# Reading the interface of a minibinder and a phage tail assembly protein

The starting design is a 79-residue minibinder with two helices. Its target is a phage tail assembly protein from Nitrosomonadales, or possibly one domain of it.

Target sequence: MAFKLAVSETYPHAVIVQLPGEKTPRKLELDFYRLSQAQLTDLSARSRAGEIDDKQFGREVVAGWSGKAVTDEAGDAIEFSASALEQLLEVYPVPASIVTAFYESIGGAKQKN

Starting design: SSEEDEDIRILQALQKLLRYLHMNLFDVRQEMEEEDGSEEEREENERAAAILRYLIRQLKRLMRLYNEYIADRREEEEA

Predicted structure:
Amino acid sequence: MAFKLAVSETYPHAVIVQLPGEKTPRKLELDFYRLSQAQLTDLSARSRAGEIDDKQFGREVVAGWSGKAVTDEAGDAIEFSASALEQLLEVYPVPASIVTAFYESIGGAKQKN
Amino acid sequence: SSEEDEDIRILQALQKLLRYLHMNLFDVRQEMEEEDGSEEEREENERAAAILRYLIRQLKRLMRLYNEYIADRREEEEA
Repeated sequence: MAFKLAVSETYPHAVIVQLPGEKTPRKLELDFYRLSQAQLTDLSARSRAGEIDDKQFGREVVAGWSGKAVTDEAGDAIEFSASALEQLLEVYPVPASIVTAFYESIGGAKQKN
Repeated sequence: SSEEDEDIRILQALQKLLRYLHMNLFDVRQEMEEEDGSEEEREENERAAAILRYLIRQLKRLMRLYNEYIADRREEEEA
């Protein structure tokens, strides 16, 4: 079977969020953008230079979420929107968790040696 | 409380280190994809990547243990 060049523009990935003082980590299912090599290099360089913080990193890599990935206090699903993402990014330590999960998602394929 | 503030500061420091390790692993992996590296450079990069993956695993364990310590301490204070 040949490698199909047309790949999806986004992909789902679980973000593990460890709230301080909770023993069980929470799971946040997000859709990430499938960034090109040029985009990844640019993102990493800007992050290393301190030009973007973790919240801005999250804005640039999170494409969406679906279902009940994010809910309100009543347990009702919150639809993805720029405003909903901003509310999510205000929750410590969600931005840092997203950064970690994103790097794992692009390097998560295990090298076969 | 001041203990809770200190807990957060420590967790933030560990998360910054974790971010740094991930960024360095990304850099090493990019360098490994370059075609004209010597065998010596390739071997050095492979070793660096292995060390970084190991450090990332250990740091994640440490952060989990620290969160358990926080949770246990707060339960004792409430008892």

The binder's first helix makes most of the contacts, running from the target's Pro20 and Tyr92, along the helical surface around Thr100 and Tyr103, to Arg48 and Gln37. Its second helix meets the target's Glu104 and the loop from Gln18 to Lys23.

All structures and binding changes here come from computational modelling, not measurement. Each variant is built on the current lead, the best design so far, and compared with it. At first, that is the starting design.

## Contacts along both helices

What is the expected effect of alanine in place of the binder's Leu11? It is expected to diminish binding. On the first helix, leucine packs against the target's Pro20, whereas alanine only grazes the target's Tyr92. A methyl group is probably too short to cover the nonpolar proline ring.

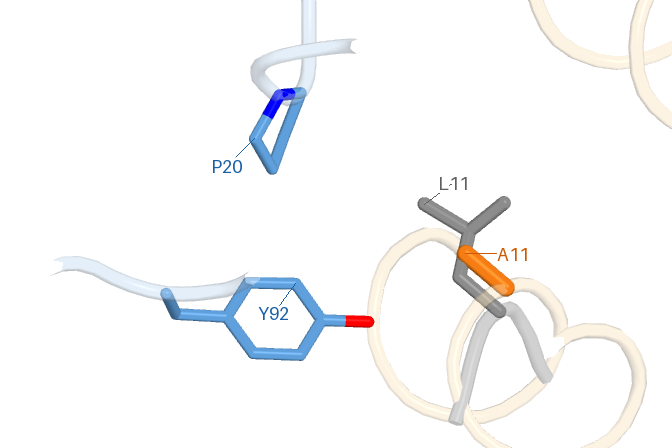
Alanine in place of Leu11 near the target's Pro20 and Tyr92, with the old side chain gray, the new one orange and target residues blue. These views use one predicted model apiece and draw its polar contacts as dashes; the text follows the consensus of the predictions, so the two can differ.

Do tyrosine in place of Phe26, aspartate in place of Glu33 and tyrosine in place of Asn67 together improve complementarity? No, predicted binding worsens. Tyr26 keeps phenylalanine's packing against the target's Leu40, Ser44, Tyr103 and Ile106, and adds a hydrogen bond to Gln37. Asp33 gives up a faint contact with that same glutamine.

On the second helix, Tyr67 extends asparagine's contact with the target's Gln18 to Leu19 and Pro20, and hydrogen-bonds to the Gln18 backbone. The binder's Ile70 loses its packing on the target's Gly21. The added contacts do not explain the decline, and no single replacement can be blamed.

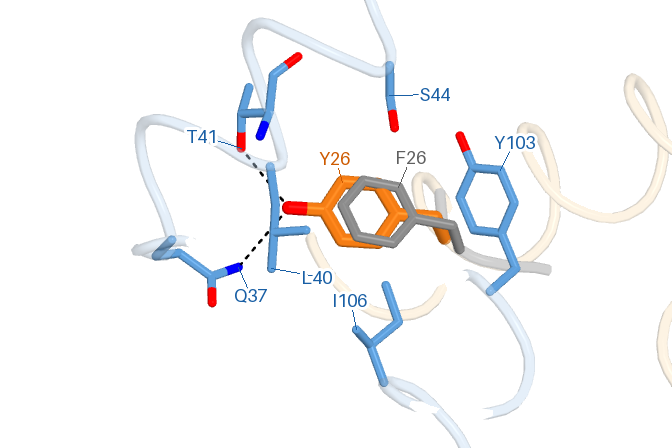
Tyrosine in place of Phe26, with the target's Gln37, Leu40, Ser44, Tyr103 and Ile106.

How does phenylalanine in place of Arg64 rate: helpful, harmful or neutral? Neutral, by prediction. Neither side chain at this second-helix position holds a steady contact with the target, so the aromatic ring seems to find nothing to cover.

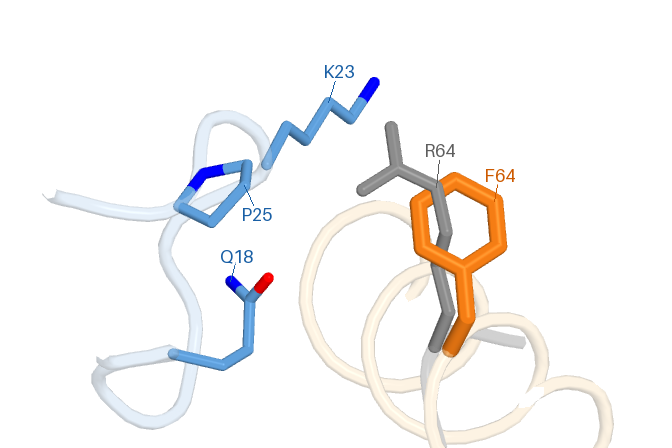
Phenylalanine in place of Arg64, with the target's Gln18, Lys23 and Pro25.

What should we expect from isoleucine in place of the binder's Leu18? Little change in predicted binding. Leucine packs against the target's Thr100 from the first helix, while isoleucine, which branches closer to the backbone, only brushes it. This contact can apparently loosen at little cost.

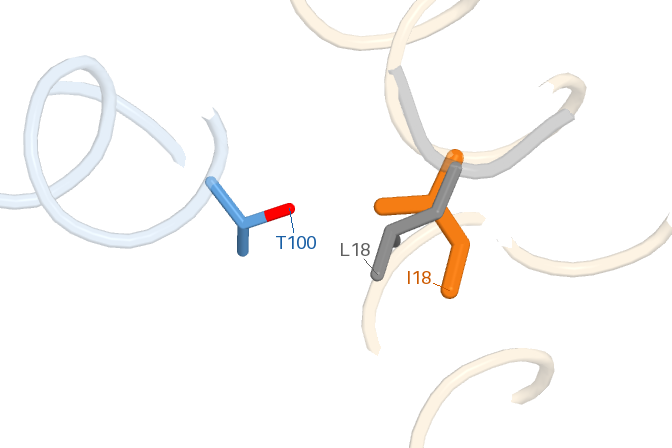
Isoleucine in place of Leu18, beside the target's Thr100.

Is the fit improved by arginine in place of Leu11, leucine in place of Asn67 and lysine in place of Glu75? No, predicted binding is far worse. The original residues pack on the target's Pro20, pack on Gln18 and form a salt bridge with Lys23, respectively. The variant cannot be placed on the target with confidence, so we have no new contacts to read. A charge at the nonpolar position 11 is a plausible culprit, but this combination cannot establish that.

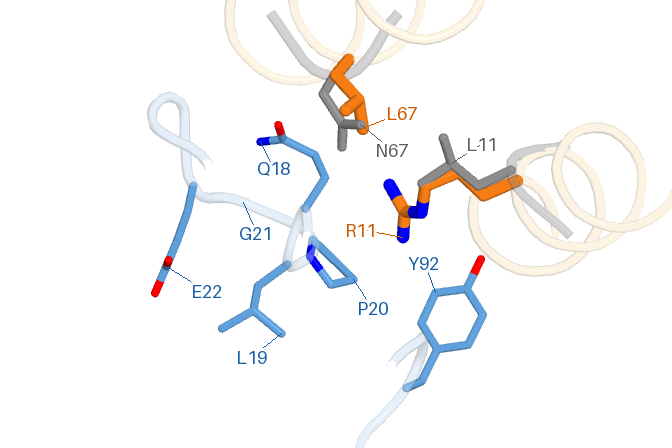
Arginine in place of Leu11 and leucine in place of Asn67, with the target's Gln18 to Glu22 and Tyr92.

Does isoleucine in place of Arg29 help, hurt or do neither? Neither, in the model. Late in the first helix, arginine packs on the target's Gly107 and hydrogen-bonds to its backbone. Isoleucine cannot form that bond and makes only glancing contact, and the binder's Ile70 also slips off the target's Gly21. These contacts appear dispensable here.

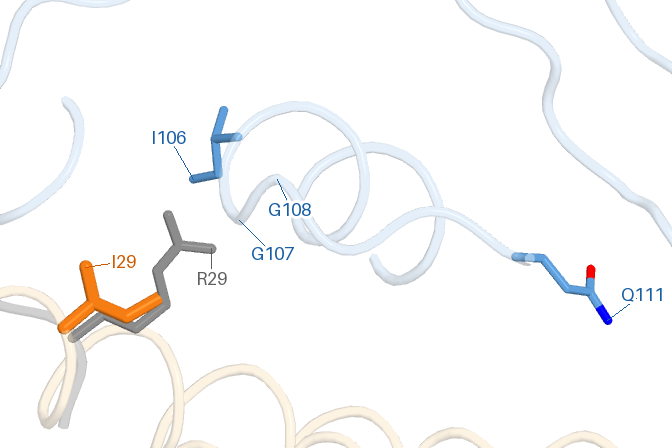
Isoleucine in place of Arg29, with the target's Ile106, Gly107, Gly108 and Gln111.

What is the expected effect of lysine in place of Glu75 on its own? Essentially none is predicted. A salt bridge with the target's Lys23 gives way to neighboring positive charges, but near the end of the second helix, flexible side chains and water may soften the repulsion. This replacement alone therefore does not account for the large predicted loss when it accompanies Arg11 and Leu67.

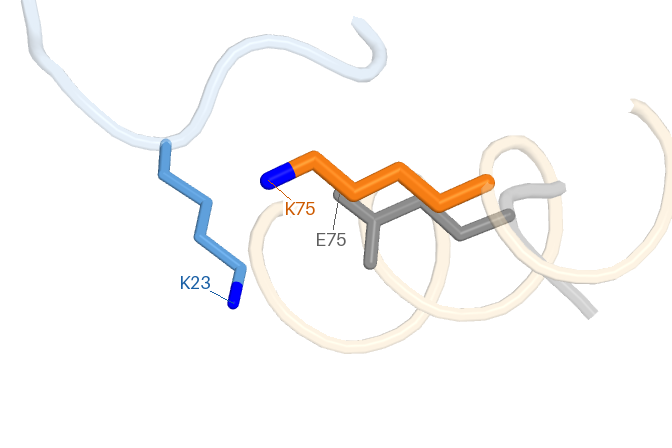
Lysine in place of Glu75, beside the target's Lys23.

## The first helix and its neighbors

Does leucine in place of Phe26 improve complementarity? No, modelled binding worsens. Leucine still packs on the target's Tyr103 and Ile106 but no longer reaches Leu40 and Ser44, suggesting that a broad ring is needed to span both target helices. The binder's Ile70 again leaves the target's Gly21, although that also happens in the neutral Ile29 variant.

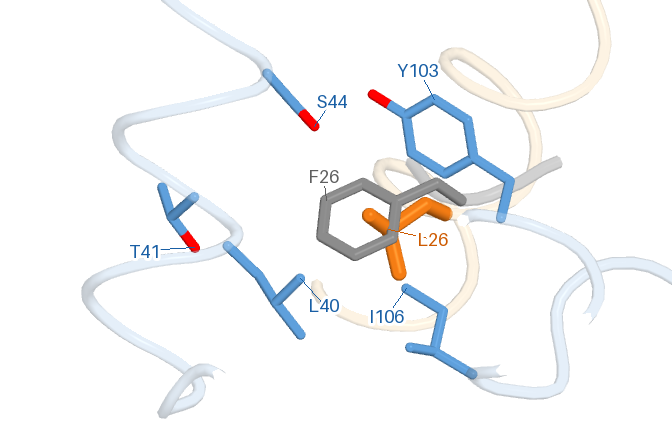
Leucine in place of Phe26, with the target's Leu40, Ser44, Tyr103 and Ile106.

How would you rate threonine in place of Arg29, serine in place of Gln30 and glutamate in place of Arg64? Together they are predicted to be neutral. Thr29 loses the target's Gly107 and just grazes Lys110, Ser30 preserves glutamine's hydrogen bond to the target's Gln37, and position 64 still has no stable partner. Meanwhile, the binder's Arg74 gains a hydrogen bond to the target's Pro20 backbone and packs on Gly21. Small gains and losses may cancel.

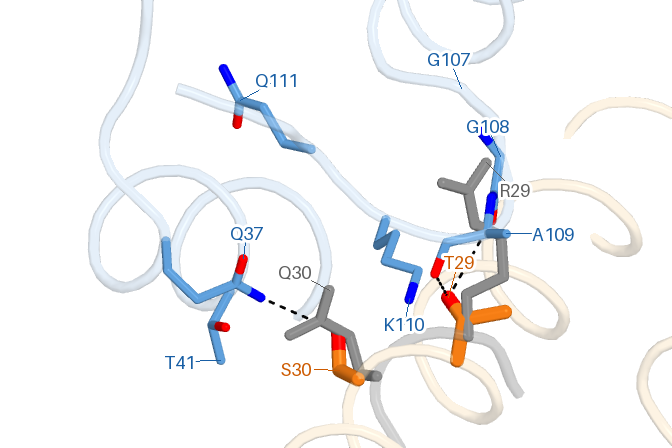
Threonine in place of Arg29 and serine in place of Gln30, with the target's Gln37, Thr41 and Gly107 to Gln111.

What do we expect of histidine in place of Gln15? It is expected to enhance binding, and this variant becomes the current lead. Glutamine hydrogen-bonds to the target's Tyr92 and packs on Ala96. Histidine gives up the bond but packs on both Pro93 and Ala96, so a flat ring may suit this small nonpolar surface better than a flexible amide. Elsewhere, the binder's Asn24 gains a hydrogen bond to the target's Arg48, which may contribute, while Ile70 loses its packing on the target's Gly21.

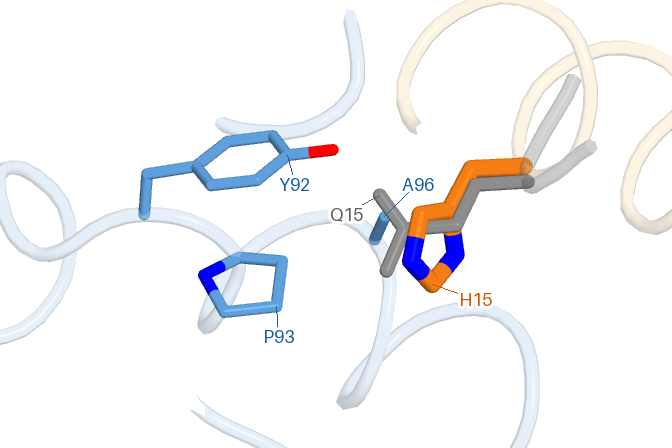
Histidine in place of Gln15, with the target's Tyr92, Pro93 and Ala96.

With His15 carried forward, does asparagine in place of Arg29 improve the fit? No, computed binding is about the same. In this lead, arginine simply packs on the target's Gly107, and the shorter asparagine keeps no lasting contact. A hydrogen bond from the binder's Met23 backbone to the target's Arg48 also disappears. Position 29 again looks permissive.

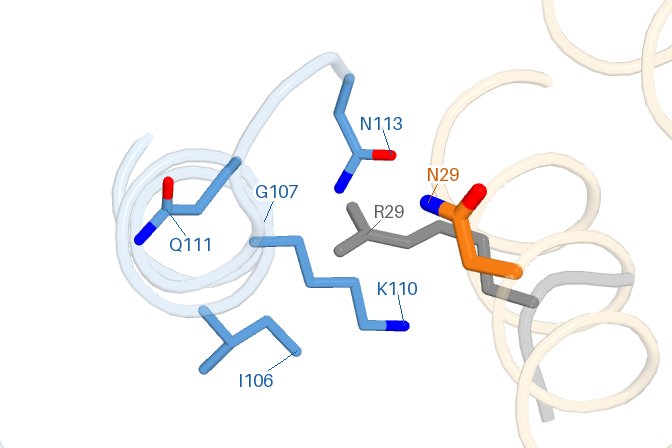
Asparagine in place of Arg29, with the target's Ile106, Gly107, Lys110, Gln111 and Asn113.

Is glutamate in place of Asp27 helpful, harmful or neutral? It is predicted to help, and the current lead now carries His15 and Glu27. Both acids form a salt bridge with the target's Arg48. Glutamate's extra methylene may let the charges meet with less strain, though the contacts alone do not show why it is favored. The gain comes despite lost hydrogen bonds from the binder's Met23 backbone to the target's Arg48 and from the binder's Gln30 to the target's Gln37.

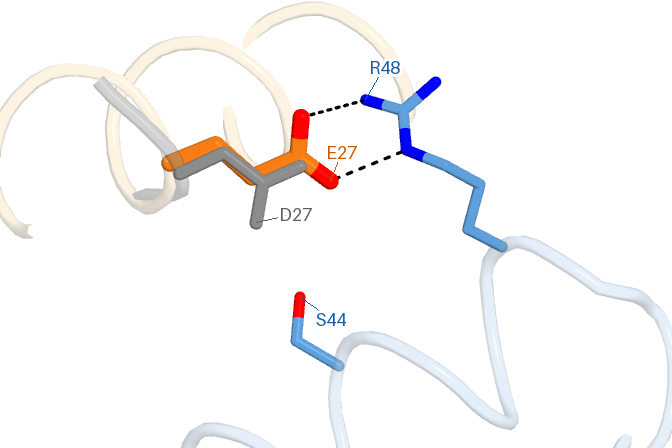
Glutamate in place of Asp27, with the target's Ser44 and Arg48.

What effect should isoleucine in place of Met23 have? Binding is expected to stay much as it is. Both side chains pack against the target's Ser47, Arg48 and Tyr103, so this spot seems to accept a medium-sized hydrophobic residue, whether straight or branched. The lead keeps methionine.

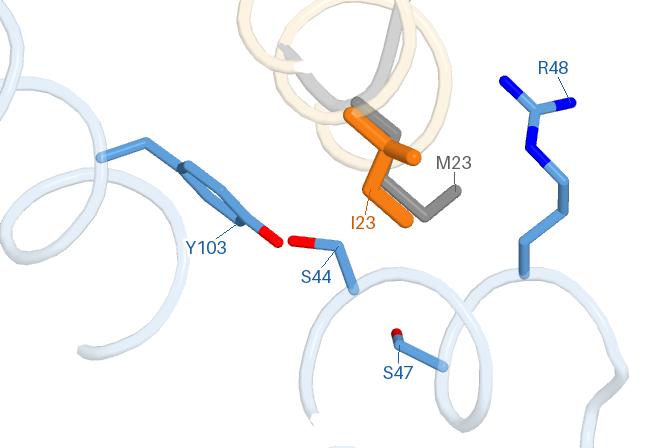
Isoleucine in place of Met23, with the target's Ser44, Ser47, Arg48 and Tyr103.

## The margins of the interface

Does complementarity improve with leucine in place of Ile8, isoleucine in place of Met23 and alanine in place of Glu33? No, predicted binding is essentially unchanged. Leu8 packs on the target's Pro20 and Tyr92 as isoleucine does, and Ile23 again keeps methionine's partners. Ala33 sheds only a marginal contact with the target's Gln37, leaving the packing largely as it was.

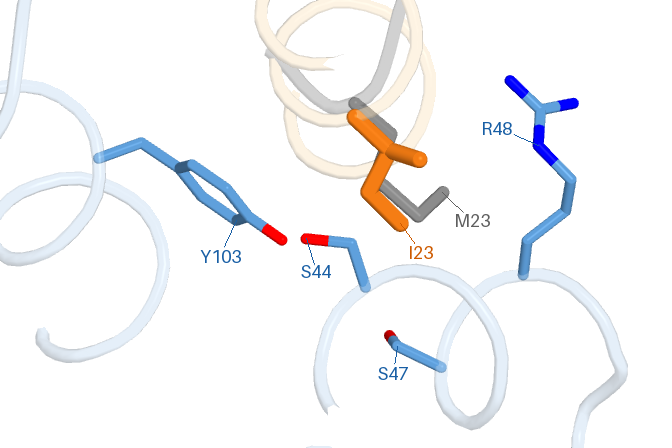
Isoleucine in place of Met23 in the combined variant, with the target's Ser44, Ser47, Arg48 and Tyr103.

How does alanine in place of Glu78 rate? It is neutral in the prediction. At the tip of the second helix, neither residue engages the target steadily. Farther away, the binder's Arg29 regains its hydrogen bond to the target's Gly107 backbone, and the binder's Leu11 loses packing on the target's Tyr92, with no evident net effect.

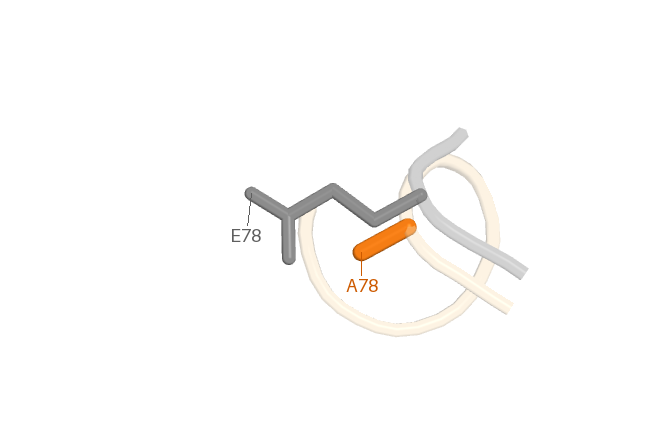
Alanine in place of Glu78, with no target residue close enough to be drawn.

What is the expected effect of methionine in place of the binder's Tyr20, glutamate in place of Gln30 and glutamine in place of Glu68? They are expected to enhance binding, and all three pass into the current lead. Met20, like tyrosine, only skims the target's Arg48. Where Gln30 hydrogen-bonds to the target's Thr41, Glu30 bonds to both Gln37 and Thr41 and packs on the threonine. Position 68 goes from no steady contact to a light touch on the target's Lys23, while the binder's Arg74 loses packing on the target's Gly21.

A carboxylate accepting hydrogen bonds from an amide and a hydroxyl is an appealing explanation, but no variant separates Glu30 from its companions.

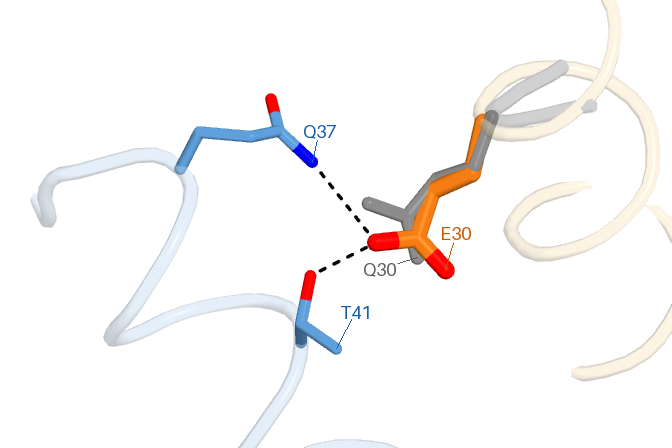
Glutamate in place of Gln30, with the target's Gln37 and Thr41.

Does threonine in place of Ile70 improve the fit? No, computed binding worsens. Isoleucine only brushes the target's Gly21 in this lead, and threonine makes no steady contact, a small local change. However, the binder's Ile8 and Leu11 both lose their packing on the target's Pro20, even as the binder's Arg74 returns to the target's Gly21. Ile70 may help hold the two helices in position against this loop. The lead keeps isoleucine.

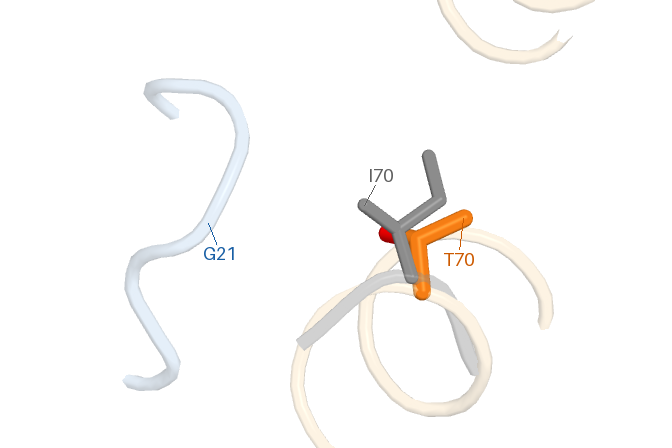
Threonine in place of Ile70, near the target's Gly21.

## What the target asks of a binder

The best design overall carries His15, Met20, Glu27, Glu30 and Gln68. It is predicted to bind far better than the starting design, with a confidently modelled interface.

Final design: SSEEDEDIRILQALHKLLRMLHMNLFEVREEMEEEDGSEEEREENERAAAILRYLIRQLKRLMRLYNQYIADRREEEEA

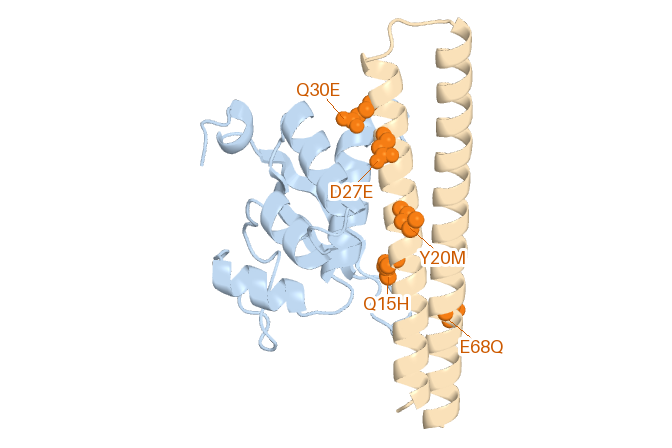
The final complex, with the target pale blue, the binder pale orange and the side chains that differ from the start as orange spheres.

The predictions favor an interface carried mainly by the binder's first helix. They favor substantial hydrophobic side chains at positions 8 and 11 against the target's Pro20 and Tyr92, histidine at 15 over Pro93 and Ala96, methionine or isoleucine at 23, and phenylalanine at 26 spanning the surface from Leu40 to Tyr103 and Ile106. On the polar side, they favor glutamate at 27 facing the target's Arg48 and, less certainly, glutamate at 30 facing Gln37 and Thr41.

The binder's Arg19 and Lys60 keep salt bridges to the target's Asp54 and Glu104, and its His22 packs around the target's Tyr103, but their importance is untested. Binder positions 29, 64, 75 and 78 appear tolerant of change.

The predictions argue against shrinking the binder's Leu11 or Phe26, and against making Ile70 smaller and polar, although it hardly contacts the target. Both combinations that replace Asn67 also lose predicted binding, which calls for caution there without identifying the cause.